# Fitting a minibinder to a bacterial ubiquinone methyltransferase

A charged glutamate stands among the alanines and methionines of a helical patch on the target, the bacterial 3-demethylubiquinone-9 3-methyltransferase, possibly represented here by a single domain. All structures and outcomes in this account are computed, and none is measured.

Target sequence: MTIQKITPFLWYSTEAEEAAAFYAGIFPNSRVVRVTAVSGTGGTRMVEFELFGQPFIAMSHPRTETFNHAISLMINCGDQAELDRYWSALLEYGGSADGCGWVRDRYGVSWQIVPDELIPMMADRDEVKAARVAAAMMQMTKFDVAALKAAYAGTAG

Starting minibinder: MEEEEEEEEEEEEKALKEFFRMLVKIANSSGSIEDAKKQLKELYEEISKDKKFSEAIKAFLKNLLDANEPAFMMFLWLLRIRFYRIREDSR

The two are predicted to dock like this:
Amino acid sequence: MTIQKITPFLWYSTEAEEAAAFYAGIFPNSRVVRVTAVSGTGGTRMVEFELFGQPFIAMSHPRTETFNHAISLMINCGDQAELDRYWSALLEYGGSADGCGWVRDRYGVSWQIVPDELIPMMADRDEVKAARVAAAMMQMTKFDVAALKAAYAGTAG
Amino acid sequence: MEEEEEEEEEEEEKALKEFFRMLVKIANSSGSIEDAKKQLKELYEEISKDKKFSEAIKAFLKNLLDANEPAFMMFLWLLRIRFYRIREDSR
Repeated sequence: MTIQKITPFLWYSTEAEEAAAFYAGIFPNSRVVRVTAVSGTGGTRMVEFELFGQPFIAMSHPRTETFNHAISLMINCGDQAELDRYWSALLEYGGSADGCGWVRDRYGVSWQIVPDELIPMMADRDEVKAARVAAAMMQMTKFDVAALKAAYAGTAG
Repeated sequence: MEEEEEEEEEEEEKALKEFFRMLVKIANSSGSIEDAKKQLKELYEEISKDKKFSEAIKAFLKNLLDANEPAFMMFLWLLRIRFYRIREDSR
């Protein structure tokens, strides 16, 4: 694994290898690179993995801290099919949704599954178009690209 | 008949635009989640008294006030990004 200036380091209680394999099965260009048992630590495991070709490290070690919404991983999706795939997979087996594209996986990690088009639509100089998109998104749990586009165009019912 | 419908639509769009400007102002002037929610509650009371704002606008603001913290912060972030980007373009 190539050493990066910034490498996300995720601390799990026991699930680091399981979680890394789970994510690698969902996201393209993703894989578990190496699992290392750290000597002298009573079973600490380090998992080097890649998501979307980017290096990550996960650690399994007893902890009192848990994941929360203060940190999240945002995935920018190019179309509805990609968005649906990641959304459904992250929710599976005990995940939960928090609205406006937020999903928490079964390990407690927070993800934001966001369409590429959202920010440009919200930043449009036409305030009415941006306001309609804002109103539509506020009612969404999973983002619906067609519904956002319809709101943007003024053709939503 | 058609002219009355077009004028009504223009009035609705004008009200939505005014409402959205107030939301953007709150998002960019608030110093905390608590402050933002306080200002949004005051806005809700003001909007509820004014007939030019539709029930859809009132429902939108109610949904925002009832949103959990991640959803609420996502919305504020998008409003702040919009403000920043439009300001850069305008010089």

The glutamate is the target's E127, and it faces the binder's first helix. Each trial mutates the best design so far, called the parent, and is compared with it.

## Trial 1: A71Q

Changing A to Q at position 71, in the binder's fourth helix, is predicted to boost binding greatly. Alanine touches only the target's C100, whereas glutamine also reaches G99, so its length probably helps it cover this edge of the site. Elsewhere, binder F20 gains contact with target E127 and binder I81 with target I119, while binder F75 leaves target A134. This design becomes the parent.

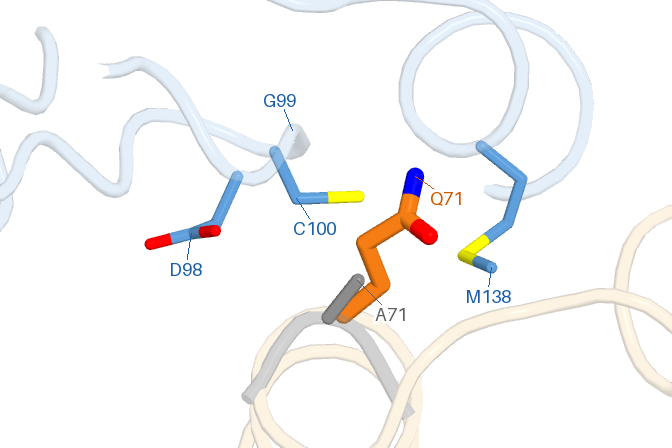
A71Q near target D98, G99, C100 and M138, with the old side chain gray, the new one orange and target residues blue. Dashes in these pictures mark polar contacts in a single prediction; the text goes by what most predictions agree on, which may be fewer bonds.

## Trial 2: I86V

With I to V at position 86, also in the fourth helix, predicted affinity decreases sharply. Isoleucine only grazes target A123, D124 and R125, and the shorter valine grazes A123 alone. Binder F20 loses target E127, binder R82 loses target A123, and binder S90 loses a hydrogen bond to target R125. The cost may therefore lie in how the binder sits as a whole. The parent stays.

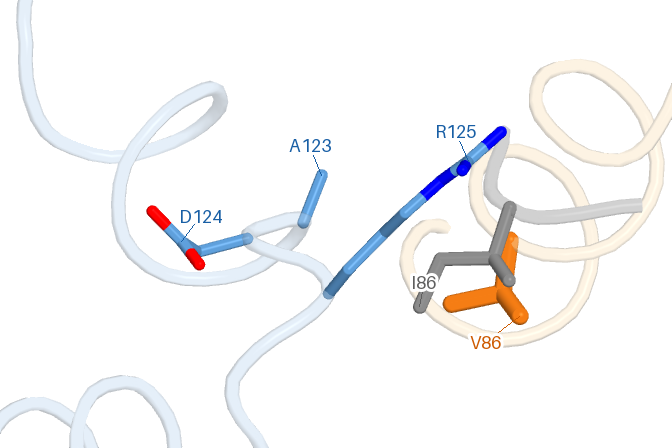
I86V beside target A123, D124 and R125.

## Trial 3: F60W and R85E

Combining F to W at position 60 with R to E at position 85 ranks far worse, and the pair is dropped. In the parent, F60 in the third helix lies on target A134, A135 and M138, while R85 in the fourth rests against target A123. Tryptophan adds bulk and glutamate reverses a charge, but the mutant has no reliable pose to show which matters.

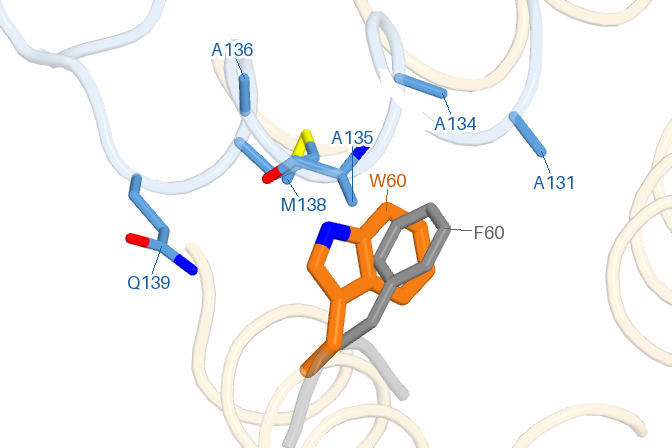
F60W with target A131, A134, A135, M138 and Q139.

## Trial 4: R21Q and L78I

The modelled interaction gets much weaker with R to Q at position 21 and L to I at position 78. In the parent, R21 in the first helix forms a salt bridge with target E127, and L78 in the fourth nestles against target L118, M122 and M137. Glutamine lacks the charge, and isoleucine branches closer to the backbone. Either could hurt, but the mutant cannot be placed with confidence. Neither is kept.

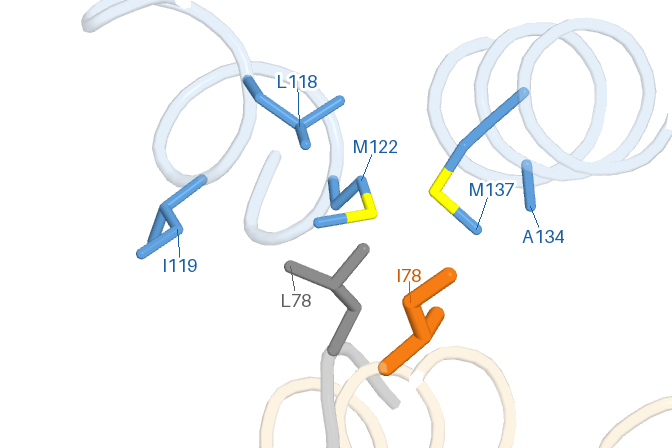
L78I among target L118, I119, M122, A134 and M137.

## Trial 5: E13L and L78N

Mutating E to L at position 13 and L to N at position 78 is predicted to diminish binding severely. The parent's E13, in the first helix, touches target V128. A polar asparagine seems ill suited to the hydrophobic surroundings of position 78, though the pose is uncertain and the effects cannot be separated. The parent is unchanged.

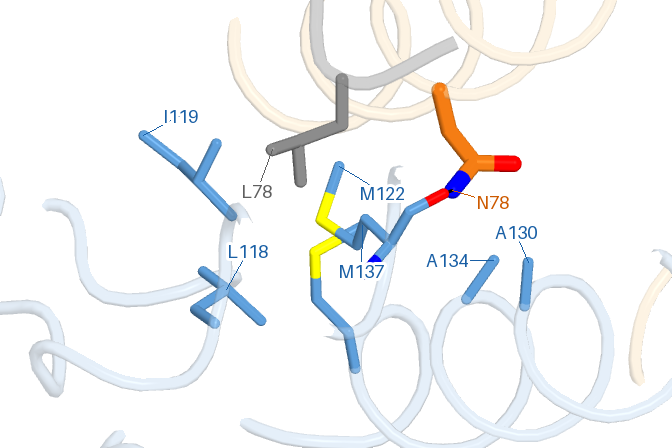
L78N with target L118, I119, M122 and M137.

## Trial 6: K17Y and R82Y

The design with K to Y at position 17 and R to Y at position 82 ranks far worse and is discarded. The parent's K17, in the first helix, lies against target E127 and V128. Its R82 hydrogen-bonds to the target backbone at M122 and D124. The tyrosines remove positive charge near E127 and may be awkward to accommodate, although no dependable pose confirms this.

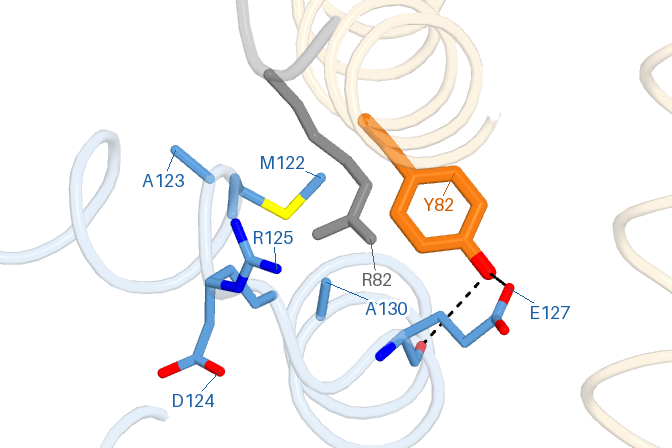
R82Y near target M122, A123, D124, R125, E127 and A130.

## Trial 7: F20A and Q71H

Predicted affinity decreases steeply with F to A at position 20 and Q to H at position 71. In the parent, F20 in the first helix covers target E127, A130 and A131, a span too wide for alanine. Histidine is stiffer than the glutamine lying along target G99 and C100. The mutant's placement is unresolved, so either could be responsible, and both are left behind.

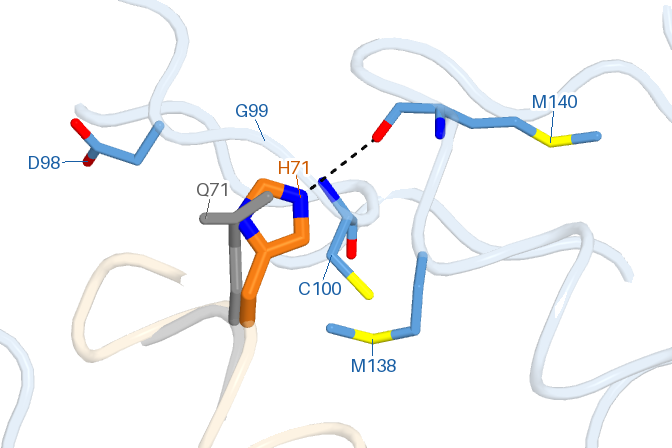
Q71H near target D98, G99, C100 and M138.

## Trial 8: R21K and N68H

Pairing R to K at position 21 with N to H at position 68 makes the modelled interaction far weaker. Lysine keeps the charge that faces target E127 but lacks arginine's broad guanidinium group. Histidine replaces a loop asparagine that hydrogen-bonds to the backbone of target D98. Polar geometry may matter at either spot, but no trustworthy pose emerges. The parent stands.

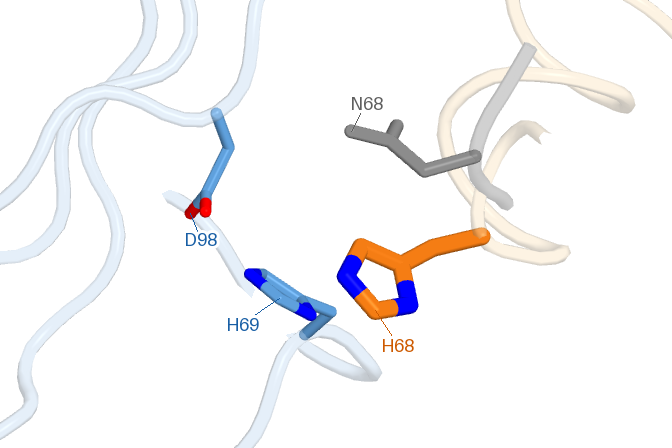
N68H beside target H69 and D98.

## Trial 9: R85E

On its own, R to E at position 85 is predicted to diminish binding greatly. Arginine rests on target A123, whereas glutamate finds no stable partner. Binder R82 also loses packing against target M122 and A123, and binder S90 loses its hydrogen bond to target R125. Shorter reach or repulsion from nearby target acids may be the cause. This rejected mutation could account for trial 3, leaving the effect of W60 unknown.

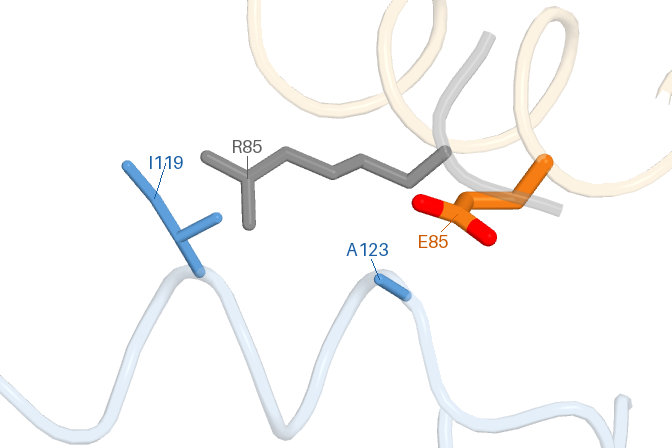
R85E with target I119 and A123.

## Trial 10: R82H and D89A

Predicted affinity increases with R to H at position 82 and D to A at position 89, both in the fourth helix. Histidine preserves the hydrogen bonds to the target backbone at M122 and D124, and keeps contact with M122, E127 and A130 while trading A123 for R125. Position 89 exchanges a backbone hydrogen bond to target R125 for packing against it. Binder S90 loses its bond to R125, but binder I81 gains target M122 and A123. Smaller side chains may let the helix settle closer, though neither mutation can be credited alone. Both pass into the new parent.

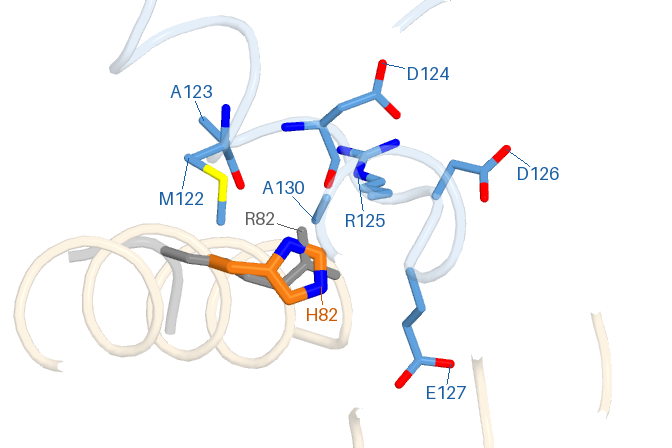
R82H with target M122, A123, D124, R125, E127 and A130.

## Trial 11: K17R and E55P

The modelled interaction gets stronger with K to R at position 17 and E to P at position 55. Arginine retains lysine's contacts with target E127 and V128 and adds salt bridges to D126 and E127, plausibly because its guanidinium can span neighboring acids. Position 55, in the third helix, has no lasting target contact before or after. The contacts point to R17, but proline could contribute through the fold. Both are carried forward.

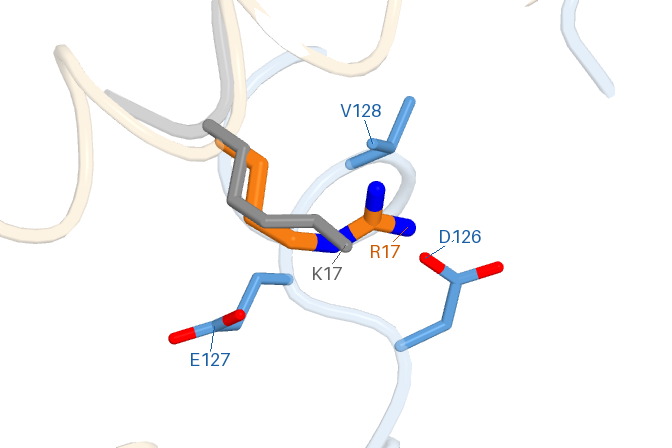
K17R facing target D126, E127 and V128.

## Trial 12: I33F and F83G

Introducing I to F at position 33 and F to G at position 83 ranks far worse. Neither parent residue, in the second and fourth helices respectively, steadily touches the target, so contacts offer no explanation. The mutant has no convincing pose, perhaps because extra bulk or a flexible glycine disturbs the binder's fold. Neither mutation is retained.

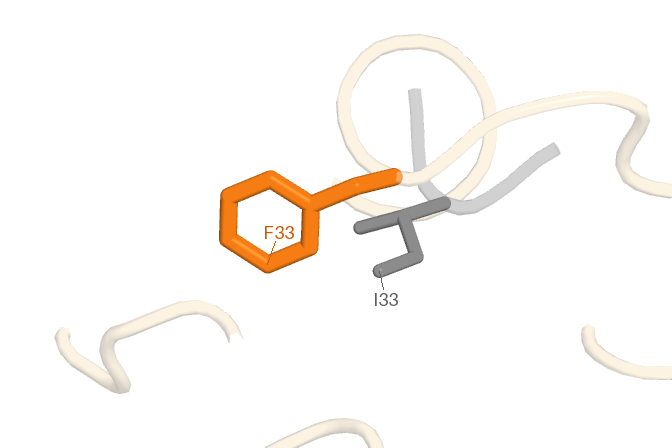
I33F, with no target residue close enough to be drawn.

## Trial 13: L79A

The mutation L to A at position 79 is predicted to diminish binding. Neither side chain makes steady target contact, yet binder F75 loses target M138 and binder I81 loses target M122. Leucine may brace the fourth helix so that these neighbors stay in place, and it remains in the parent.

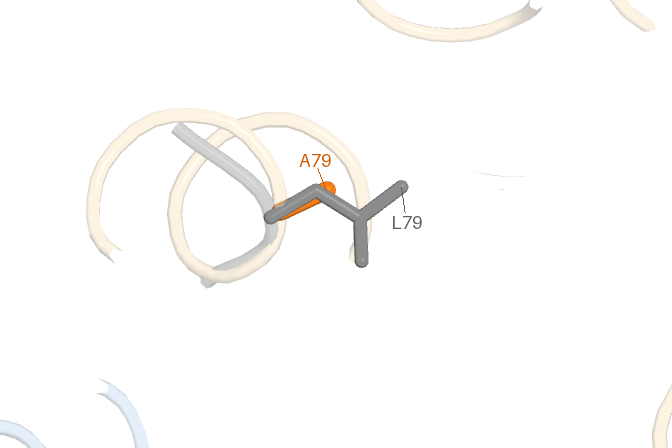
L79A, with no target residue near enough to appear.

## Trial 14: L64D

With L to D at position 64, in the third helix, the modelled interaction gets much weaker. Leucine packs against target M138, which the short, charged aspartate only brushes. New contacts appear, including a hydrogen bond from binder N63 to the M138 backbone, but binder I81 loses target M122 and A123, and binder H82 loses target R125. The gains apparently cannot replace hydrophobic packing, and leucine is kept.

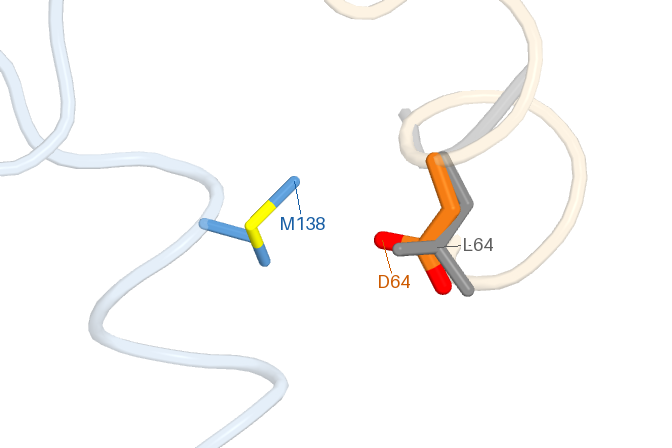
L64D beside target M138.

## Trial 15: E9R and S90N

Predicted affinity is essentially unchanged by E to R at position 9 and S to N at position 90. Position 9, in the first helix, has no steady target contact in either form. Near the binder's C terminus, asparagine just skims target R125, where serine has no stable partner. Both positions seem peripheral, and the parent is retained.

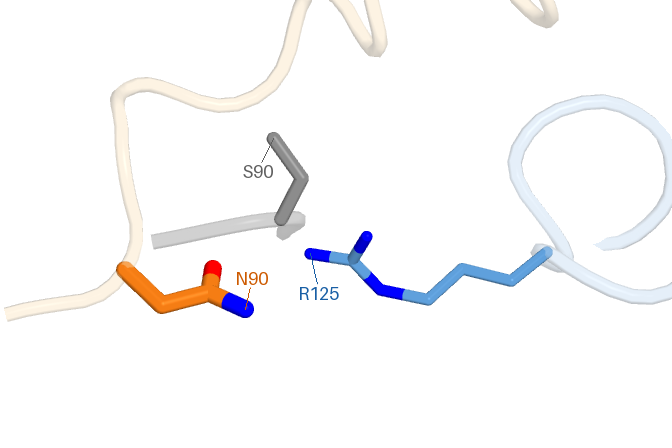
S90N near target R125, with the old binder laid onto the new pose.

## The resulting design

The best design overall comes from trial 11 and carries K17R, E55P, A71Q, R82H and D89A. It ranks far better than the start, and its interface is predicted with confidence.

Final sequence: MEEEEEEEEEEEEKALREFFRMLVKIANSSGSIEDAKKQLKELYEEISKDKKFSPAIKAFLKNLLDANEPQFMMFLWLLRIHFYRIREASR

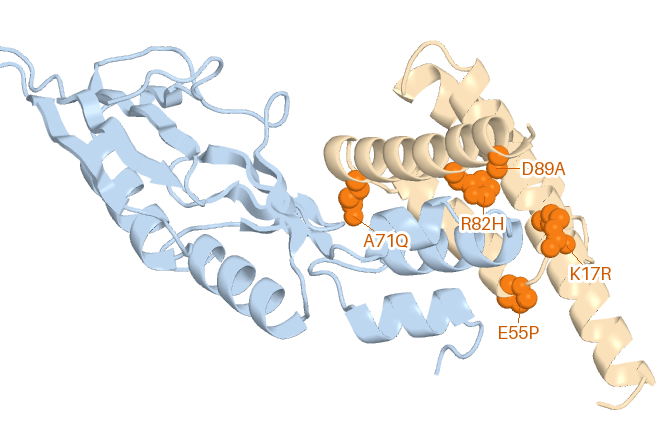
The final complex, with the target pale blue, the binder pale orange and side chains that differ from the start as orange spheres.

## What this target wants from a binder

The predictions favor a hydrophobic center. Binder L78 and I81 cover the patch around target M122, while binder F60, L64 and F75 gather on target M138. Binder F20 lies over target A130 and A131.

At the rim, the favored design sets arginines at 17 and 21 against target E127, with R17 also reaching D126. Binder N68 and H82 hydrogen-bond to the target backbone, Q71 extends along target G99 and C100, and a small alanine at 89 meets target R125. Of these choices, only Q71 is supported by a single mutation.

The predictions argue against aspartate at binder position 64, glutamate at 85, and shortening L79 or I86, even though those last residues have little or no direct contact. Replacing L78 or R21 also looks risky, although that evidence comes only from paired mutations.